One glutamine stands out at this site on a nucleotidyltransferase from Cytophagales: it sits on a helix and hydrogen-bonds to the backbone of two loops of a nanobody binder. All structures and binding effects here are computed predictions, not experimental measurements.

Target sequence: MKVLPRSVEKCLADYKDSLEELKDIRDLAKSKGLNEKLEQKIIRVFEITHELALTTIGEYFKKEGRKPFSGSRDATVDAFHEDLIDDGEGWLDMIICRIKYNPIYPEDYQPVLVQNILGRYIKLFENFERKMSAKLGD

Starting nanobody: EVQLVESGGGLVQPGGSLRLSCVGSGRTLSESAMGWYRQAPGQEPEFLARIILGDFLSYADSVKGRFTISRDLAKSTVYLQMDYLKPEDTAVYYCNARSSRSLEAAWGQGTQVTVSS

The two are predicted to dock like this:
Amino acid sequence: MKVLPRSVEKCLADYKDSLEELKDIRDLAKSKGLNEKLEQKIIRVFEITHELALTTIGEYFKKEGRKPFSGSRDATVDAFHEDLIDDGEGWLDMIICRIKYNPIYPEDYQPVLVQNILGRYIKLFENFERKMSAKLGD
Amino acid sequence: EVQLVESGGGLVQPGGSLRLSCVGSGRTLSESAMGWYRQAPGQEPEFLARIILGDFLSYADSVKGRFTISRDLAKSTVYLQMDYLKPEDTAVYYCNARSSRSLEAAWGQGTQVTVSS
Repeated sequence: MKVLPRSVEKCLADYKDSLEELKDIRDLAKSKGLNEKLEQKIIRVFEITHELALTTIGEYFKKEGRKPFSGSRDATVDAFHEDLIDDGEGWLDMIICRIKYNPIYPEDYQPVLVQNILGRYIKLFENFERKMSAKLGD
Repeated sequence: EVQLVESGGGLVQPGGSLRLSCVGSGRTLSESAMGWYRQAPGQEPEFLARIILGDFLSYADSVKGRFTISRDLAKSTVYLQMDYLKPEDTAVYYCNARSSRSLEAAWGQGTQVTVSS
């Protein structure tokens, strides 16, 4: 049973906190270098941030009277059409990269996923933060 | 397909230095996580260093402080500077490239490094 979010504003606040943690980890990686532990933390916080974005999108559409999504792909497509994100292909790529990541054999894809998070996905999250904040009058 | 060629190996005395080069074809370095590995006879392959986009670096504890990975995008080359070499660094050294465009890494042919007096 899923805990009901209090509001889209609360979901966005949680998202902002998670994104700031991810950006702090990126800054640490830049100054101190990467290692296995830090890479695993980057991936973990990325996944949390991505799920919070999807939850925020879902709550926004619910507040707007739209029908609920059945999955993350549908949420992503609708978010693009409603101008909540600019790079629909990039957001779909995040879903694909998460599927390719295998926690049993992380060495095969972990460096590629970390590269994408640090070089591309954080920028996508920052864009969503800006657009969602604007939609809510923040 | 990405093709990688290592060079710069050779025989060196303990305490010496070598710089390995890994030349890639196409757009390899600008799109790939580039890594260095080594394998000594009868041993499992060992990760040494990695450089990814944005010049984020990773090193194995065994070589941290002695080895430095870098790259030159204009020359499509990744380097491994190896300082304070020890006999236990003797191995075949390989570079690899891994990108989101392929499930399998591309590997070079290897270059032999021998540290002996």

Numbering runs sequentially along each chain rather than by an antibody scheme. The glutamine is target Gln115, met by the binder's CDR1 and CDR2 loops. CDR2 also lies against target Lys30 and Leu34, while CDR3 reaches target Asp108 and Val112. Each design makes one or two swaps in the parent sequence, the best so far, and is compared with it.

Is L57I, in CDR2, likely to make the binder stickier toward the target?

Result: No, likely less sticky. Binder Leu57 shares a backbone hydrogen bond with target Leu34, and with isoleucine no reliable pose emerges. Branching closer to the main chain may disturb that pairing.

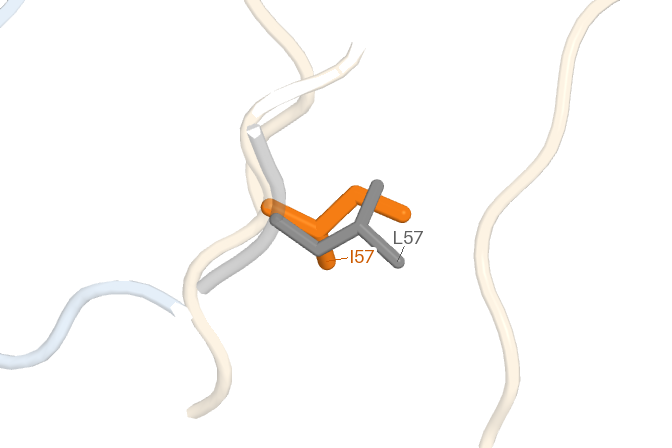
The L57I swap, with the old side chain gray and the new one orange; target residues, blue in close-ups, are too distant to appear here. The close-ups each come from a single predicted structure, whose polar contacts are dashed; the text goes by what most predictions agree on, which may be fewer bonds.

Is F56W, in CDR2, predicted to improve recognition of the target?

Result: No, predicted recognition worsens. Binder Phe56 nestles among target Arg26, Ala29, Lys30, Leu34 and Leu118. The tryptophan design cannot be placed with confidence, perhaps because the double ring is too bulky for this pocket.

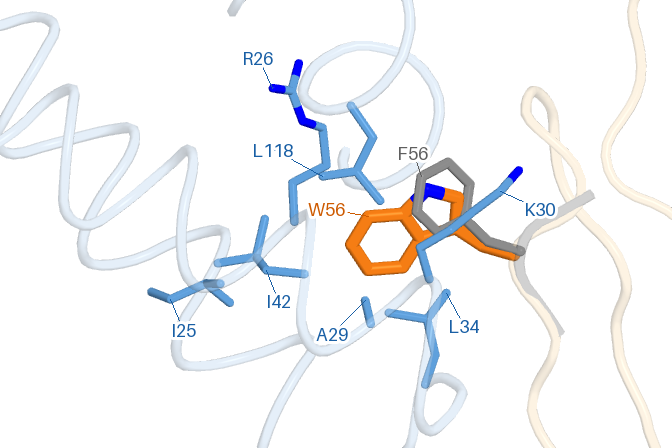
F56W overlaid on the parent pose, with target Arg26, Ala29, Lys30, Leu34 and Leu118.

What is the expected affinity change for I52T, in CDR2?

Result: A decrease. Binder Ile52 rests against target Leu34, Val114 and Gln115, whereas threonine leaves the pose uncertain. A smaller, more polar side chain probably covers this largely greasy patch poorly.

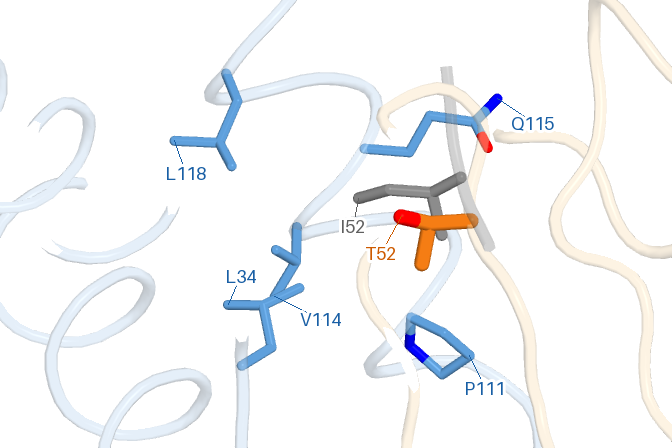
I52T with target Leu34, Pro111, Val114, Gln115 and Leu118.

How does F56L rate as a change to predicted binding?

Result: Harmful, most likely. The binder gives up the ring lodged between target Lys30 and Leu118 and has no dependable pose. Leucine is hydrophobic too, which suggests that size and shape matter here.

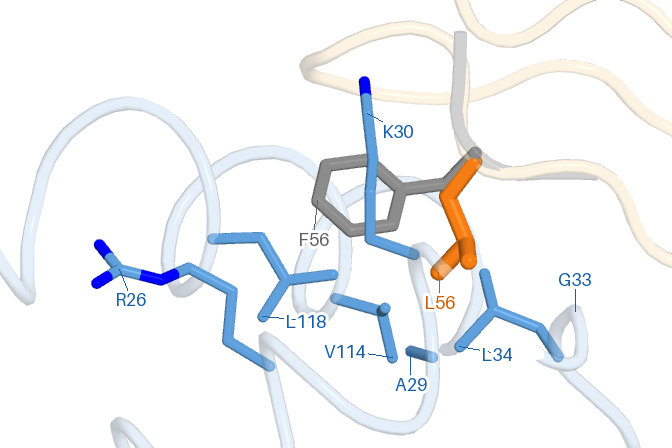
F56L overlaid on the parent pose, with target Arg26, Ala29, Lys30, Leu34 and Leu118.

Is the design with R50L and F56L, both in CDR2, expected to bind less well than the parent sequence?

Result: Yes, less well. Binder Arg50 lies against target Pro111 and binder Phe56 fills its pocket; with both replaced, the pose is unresolved. F56L is already unfavorable alone, so the effect of R50L is unknown.

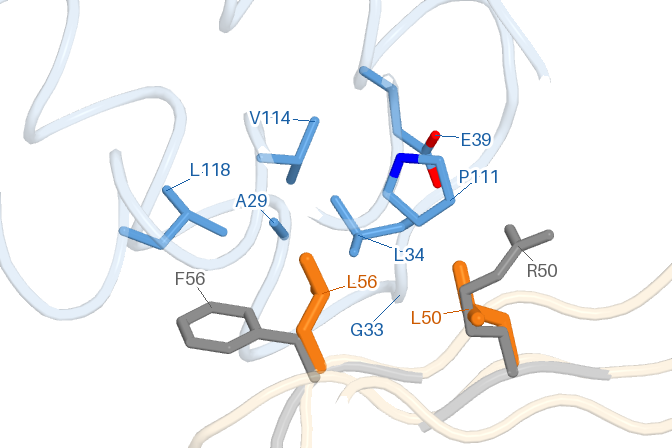
R50L and F56L overlaid on the parent pose, with target Ala29, Leu34, Glu39, Pro111 and Leu118.

What consequence does L53K, in CDR2, have for modelled binding?

Result: Modelled binding becomes stronger, and the swap joins the parent sequence. Like leucine, binder Lys53 leans on target Gln115 and hydrogen-bonds to it through the backbone. These unchanged contacts do not explain the gain.

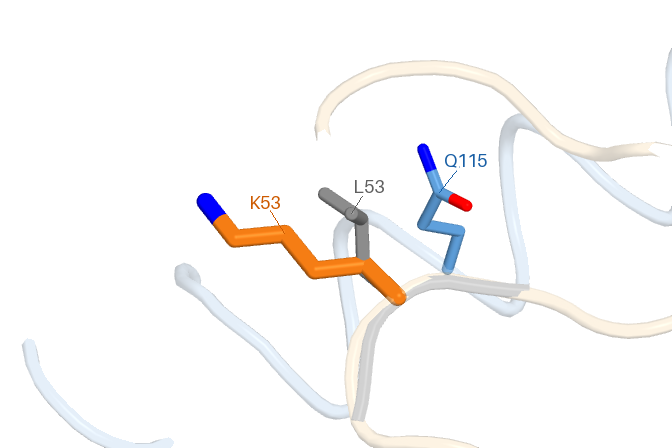
L53K beside target Gln115.

Are D55T and Y59I, in CDR2, likely to make the binder stickier?

Result: No, likely far less sticky. Binder Asp55 only grazes target Lys30, as binder Tyr59 does target Leu34, yet the new design has no trustworthy pose. One or both may support the loop's shape, but the pair cannot be separated.

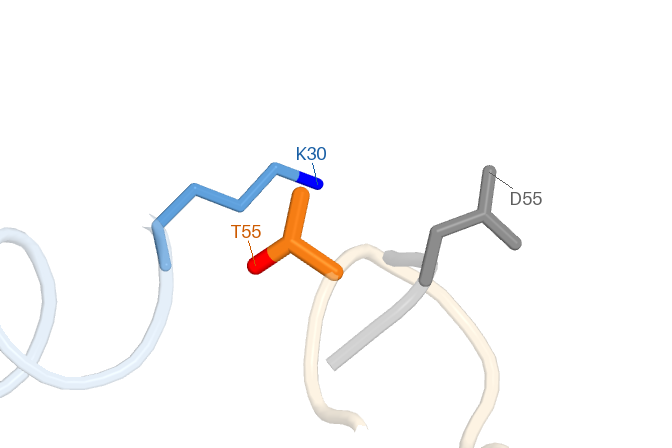
D55T overlaid on the parent pose, with target Lys30.

Does A33P, in CDR1, confer better predicted recognition?

Result: Yes, predicted recognition improves, and proline is carried forward. In the current parent sequence, Ala33 only brushes target Pro111 and Gln115. Proline sits against both and adds target Val112. Its ring plausibly fills space along the helix and may also stiffen the loop.

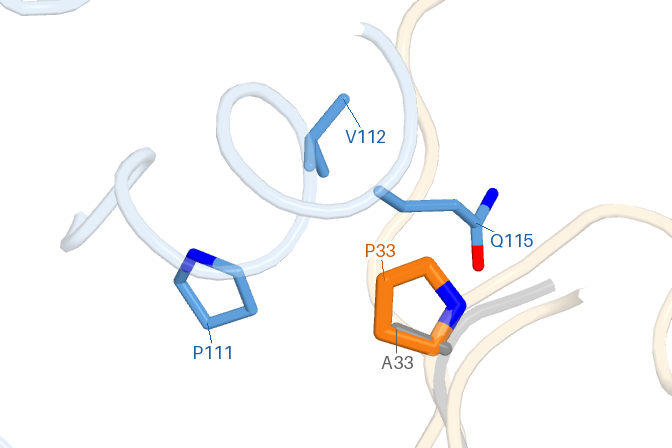
A33P with target Pro111, Val112 and Gln115.

What affinity change is expected from D55N with F56R?

Result: A large decrease. Binder Asp55 skims target Lys30 and binder Phe56 occupies the neighboring pocket, but their replacements yield no convincing pose. Putting a charge near target Leu34 and Leu118 is a plausible cause, though D55N may contribute.

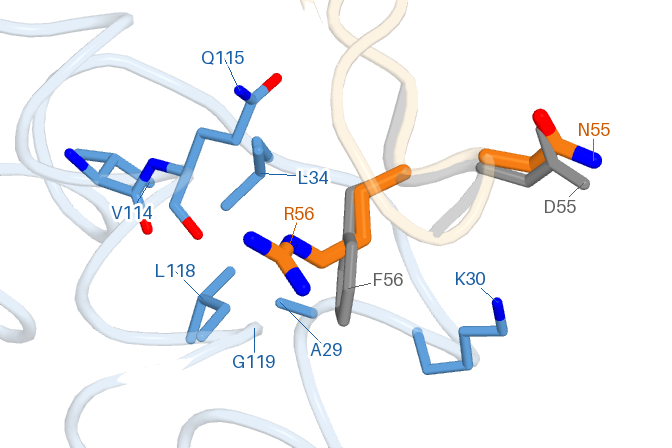
D55N and F56R overlaid on the parent pose, with target Ala29, Lys30, Leu34 and Leu118.

How do P33T and D55W together rate as a change to predicted binding?

Result: Very harmful, most likely. The binder adopts a different pose. Its residue 33 leaves target Pro111, Val112 and Gln115 for target Glu20, while its residue 55 loses a light touch on target Lys30 and finds no lasting partner. Either swap could drive the move.

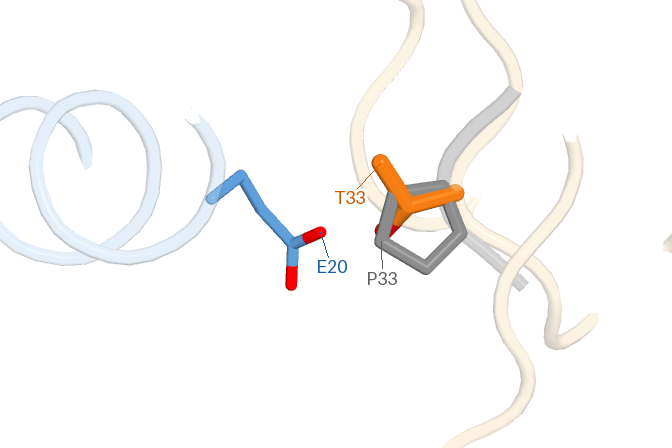
P33T with target Glu20, the parent binder overlaid on this design's pose.

Is the design with S102N and L103G, in CDR3, expected to bind less well than the parent sequence?

Result: No, it is predicted to bind better, and both swaps are kept. Binder Ser102 has no consistent contact, while asparagine just reaches target Tyr109. Binder Leu103 rests on target Tyr105, while glycine lightly meets target Asp108, Tyr109 and Val112.

Nearby, binder Arg98 moves its salt bridge from target Glu107 to Asp108, and binder Ser100 loses a backbone hydrogen bond to target Lys100. Glycine's flexibility may let the loop resettle, but neither swap can be credited alone.

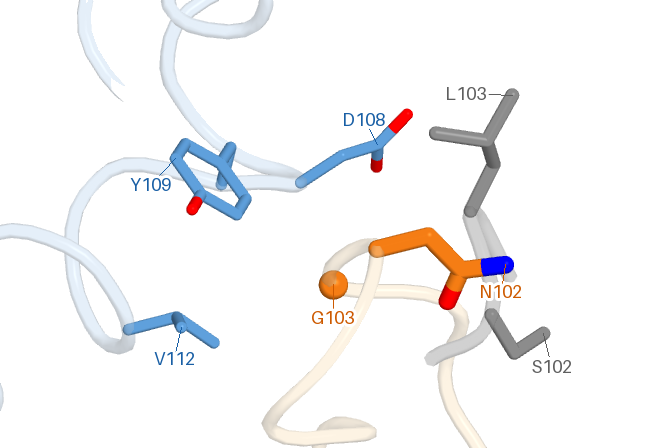
S102N and L103G with target Asp108, Tyr109 and Val112, the parent binder overlaid on this design's pose.

What consequence do M34L, in CDR1, and I52L, in CDR2, have for modelled binding?

Result: Modelled binding becomes stronger, and both enter the parent sequence. Binder residue 34 makes no sustained target contact before or after. Binder Ile52 at this stage lies against target Val114 and Gln115; leucine keeps both and regains target Leu34. Its different branching may span the patch better, although an internal effect of M34L is also possible.

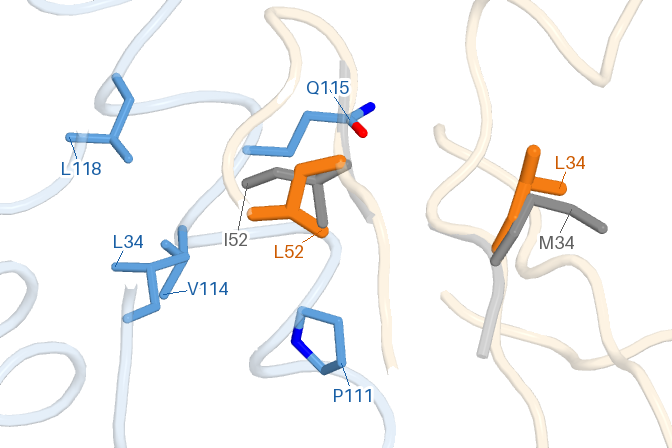
M34L and I52L with target Leu34, Pro111, Val114, Gln115 and Leu118.

Is F56L likely to make this updated parent sequence stickier?

Result: No, likely far less sticky. Binder Leu56 still meets target Ala29, Lys30 and Leu118, but misses target Arg26 and Leu34, which phenylalanine reaches. The smaller side chain seems to fill only part of the pocket.

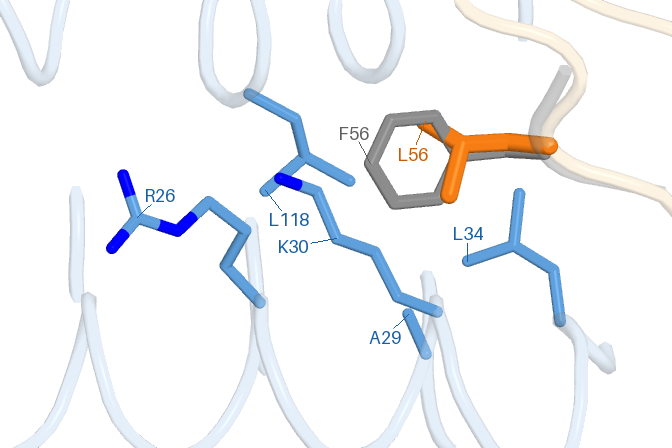
F56L with target Arg26, Ala29, Lys30, Leu34 and Leu118.

Do R50H, in CDR2, and G103L, in CDR3, confer better predicted recognition?

Result: No, predicted recognition worsens greatly. Binder His50 retains arginine's contact with target Pro111, and both it and binder Ser58 gain hydrogen bonds to target Glu39. Binder Leu103 presses on target Lys100 and Tyr109 in place of glycine's glancing contacts. These additions do not explain the loss, and show that new contacts need not mean a better design.

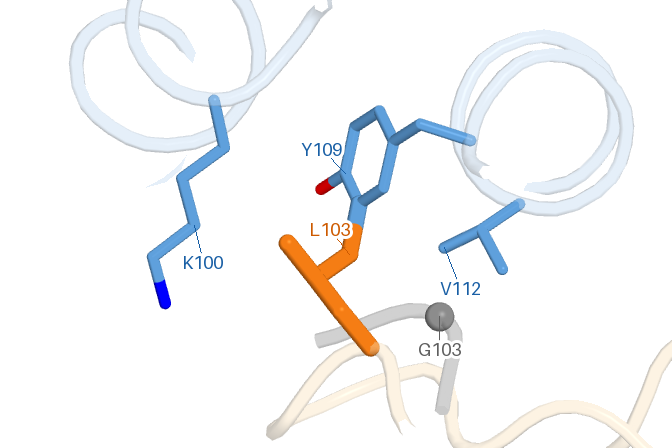
G103L with target Lys100, Tyr109 and Val112.

What is the expected affinity change for S32Y, in CDR1, with S58D, in CDR2?

Result: A large decrease. Binder Ser32 lies at the edge of target Gln115 and binder Ser58 sits against target Leu34; after the swaps, no credible pose appears. Tyrosine may crowd the helix, or aspartate's charge may suit its nonpolar neighbor poorly.

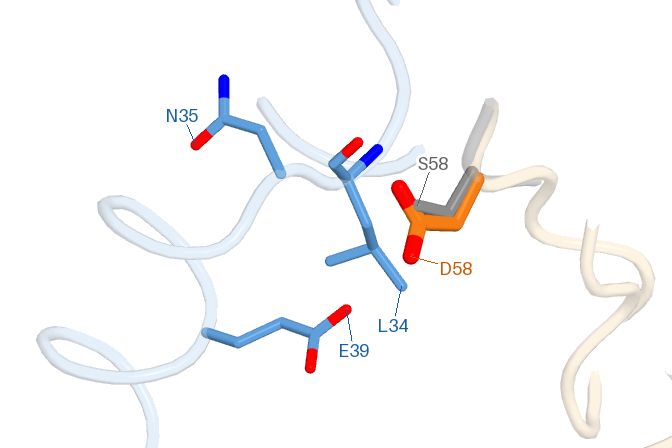
S58D overlaid on the parent pose, with target Leu34, Asn35 and Glu39.

The best design overall carries A33P, M34L, I52L, L53K, S102N and L103G. It is predicted to bind far better than the starting nanobody, and its interface is modelled with confidence.

Final sequence: EVQLVESGGGLVQPGGSLRLSCVGSGRTLSESPLGWYRQAPGQEPEFLARILKGDFLSYADSVKGRFTISRDLAKSTVYLQMDYLKPEDTAVYYCNARSSRNGEAAWGQGTQVTVSS

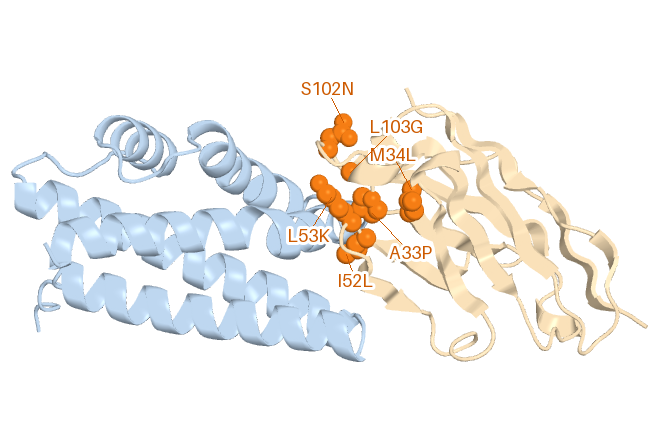
The whole final complex, with the target pale blue, the binder pale orange and side chains that differ from the start as orange spheres.

The predictions favor a binder that fits this target's nonpolar surfaces closely. That means phenylalanine at binder position 56, in the pocket formed by target Arg26, Ala29, Lys30, Leu34 and Leu118. Binder position 52 suits an aliphatic side chain, with leucine favored alongside M34L, and position 33 suits proline against target Pro111, Val112 and Gln115. Binder Arg50 and Ser58 complete the packing.

Backbone hydrogen bonds frame these contacts: binder Glu31 and Lys53 to target Gln115, binder Gly54 to target Lys30, and binder Leu57 to target Leu34. Side chains still matter there, with lysine preferred to leucine at 53 and leucine to isoleucine at 57. In CDR3, the favored arrangement combines Asn102 and Gly103 with a salt bridge from binder Arg98 to target Asp108.

The predictions argue against leucine or tryptophan at binder position 56 and threonine at 52. They also disfavor every design that puts arginine at 56 or replaces binder Ser32, Arg50, Asp55, Ser58 or Tyr59, although that evidence comes only from paired swaps.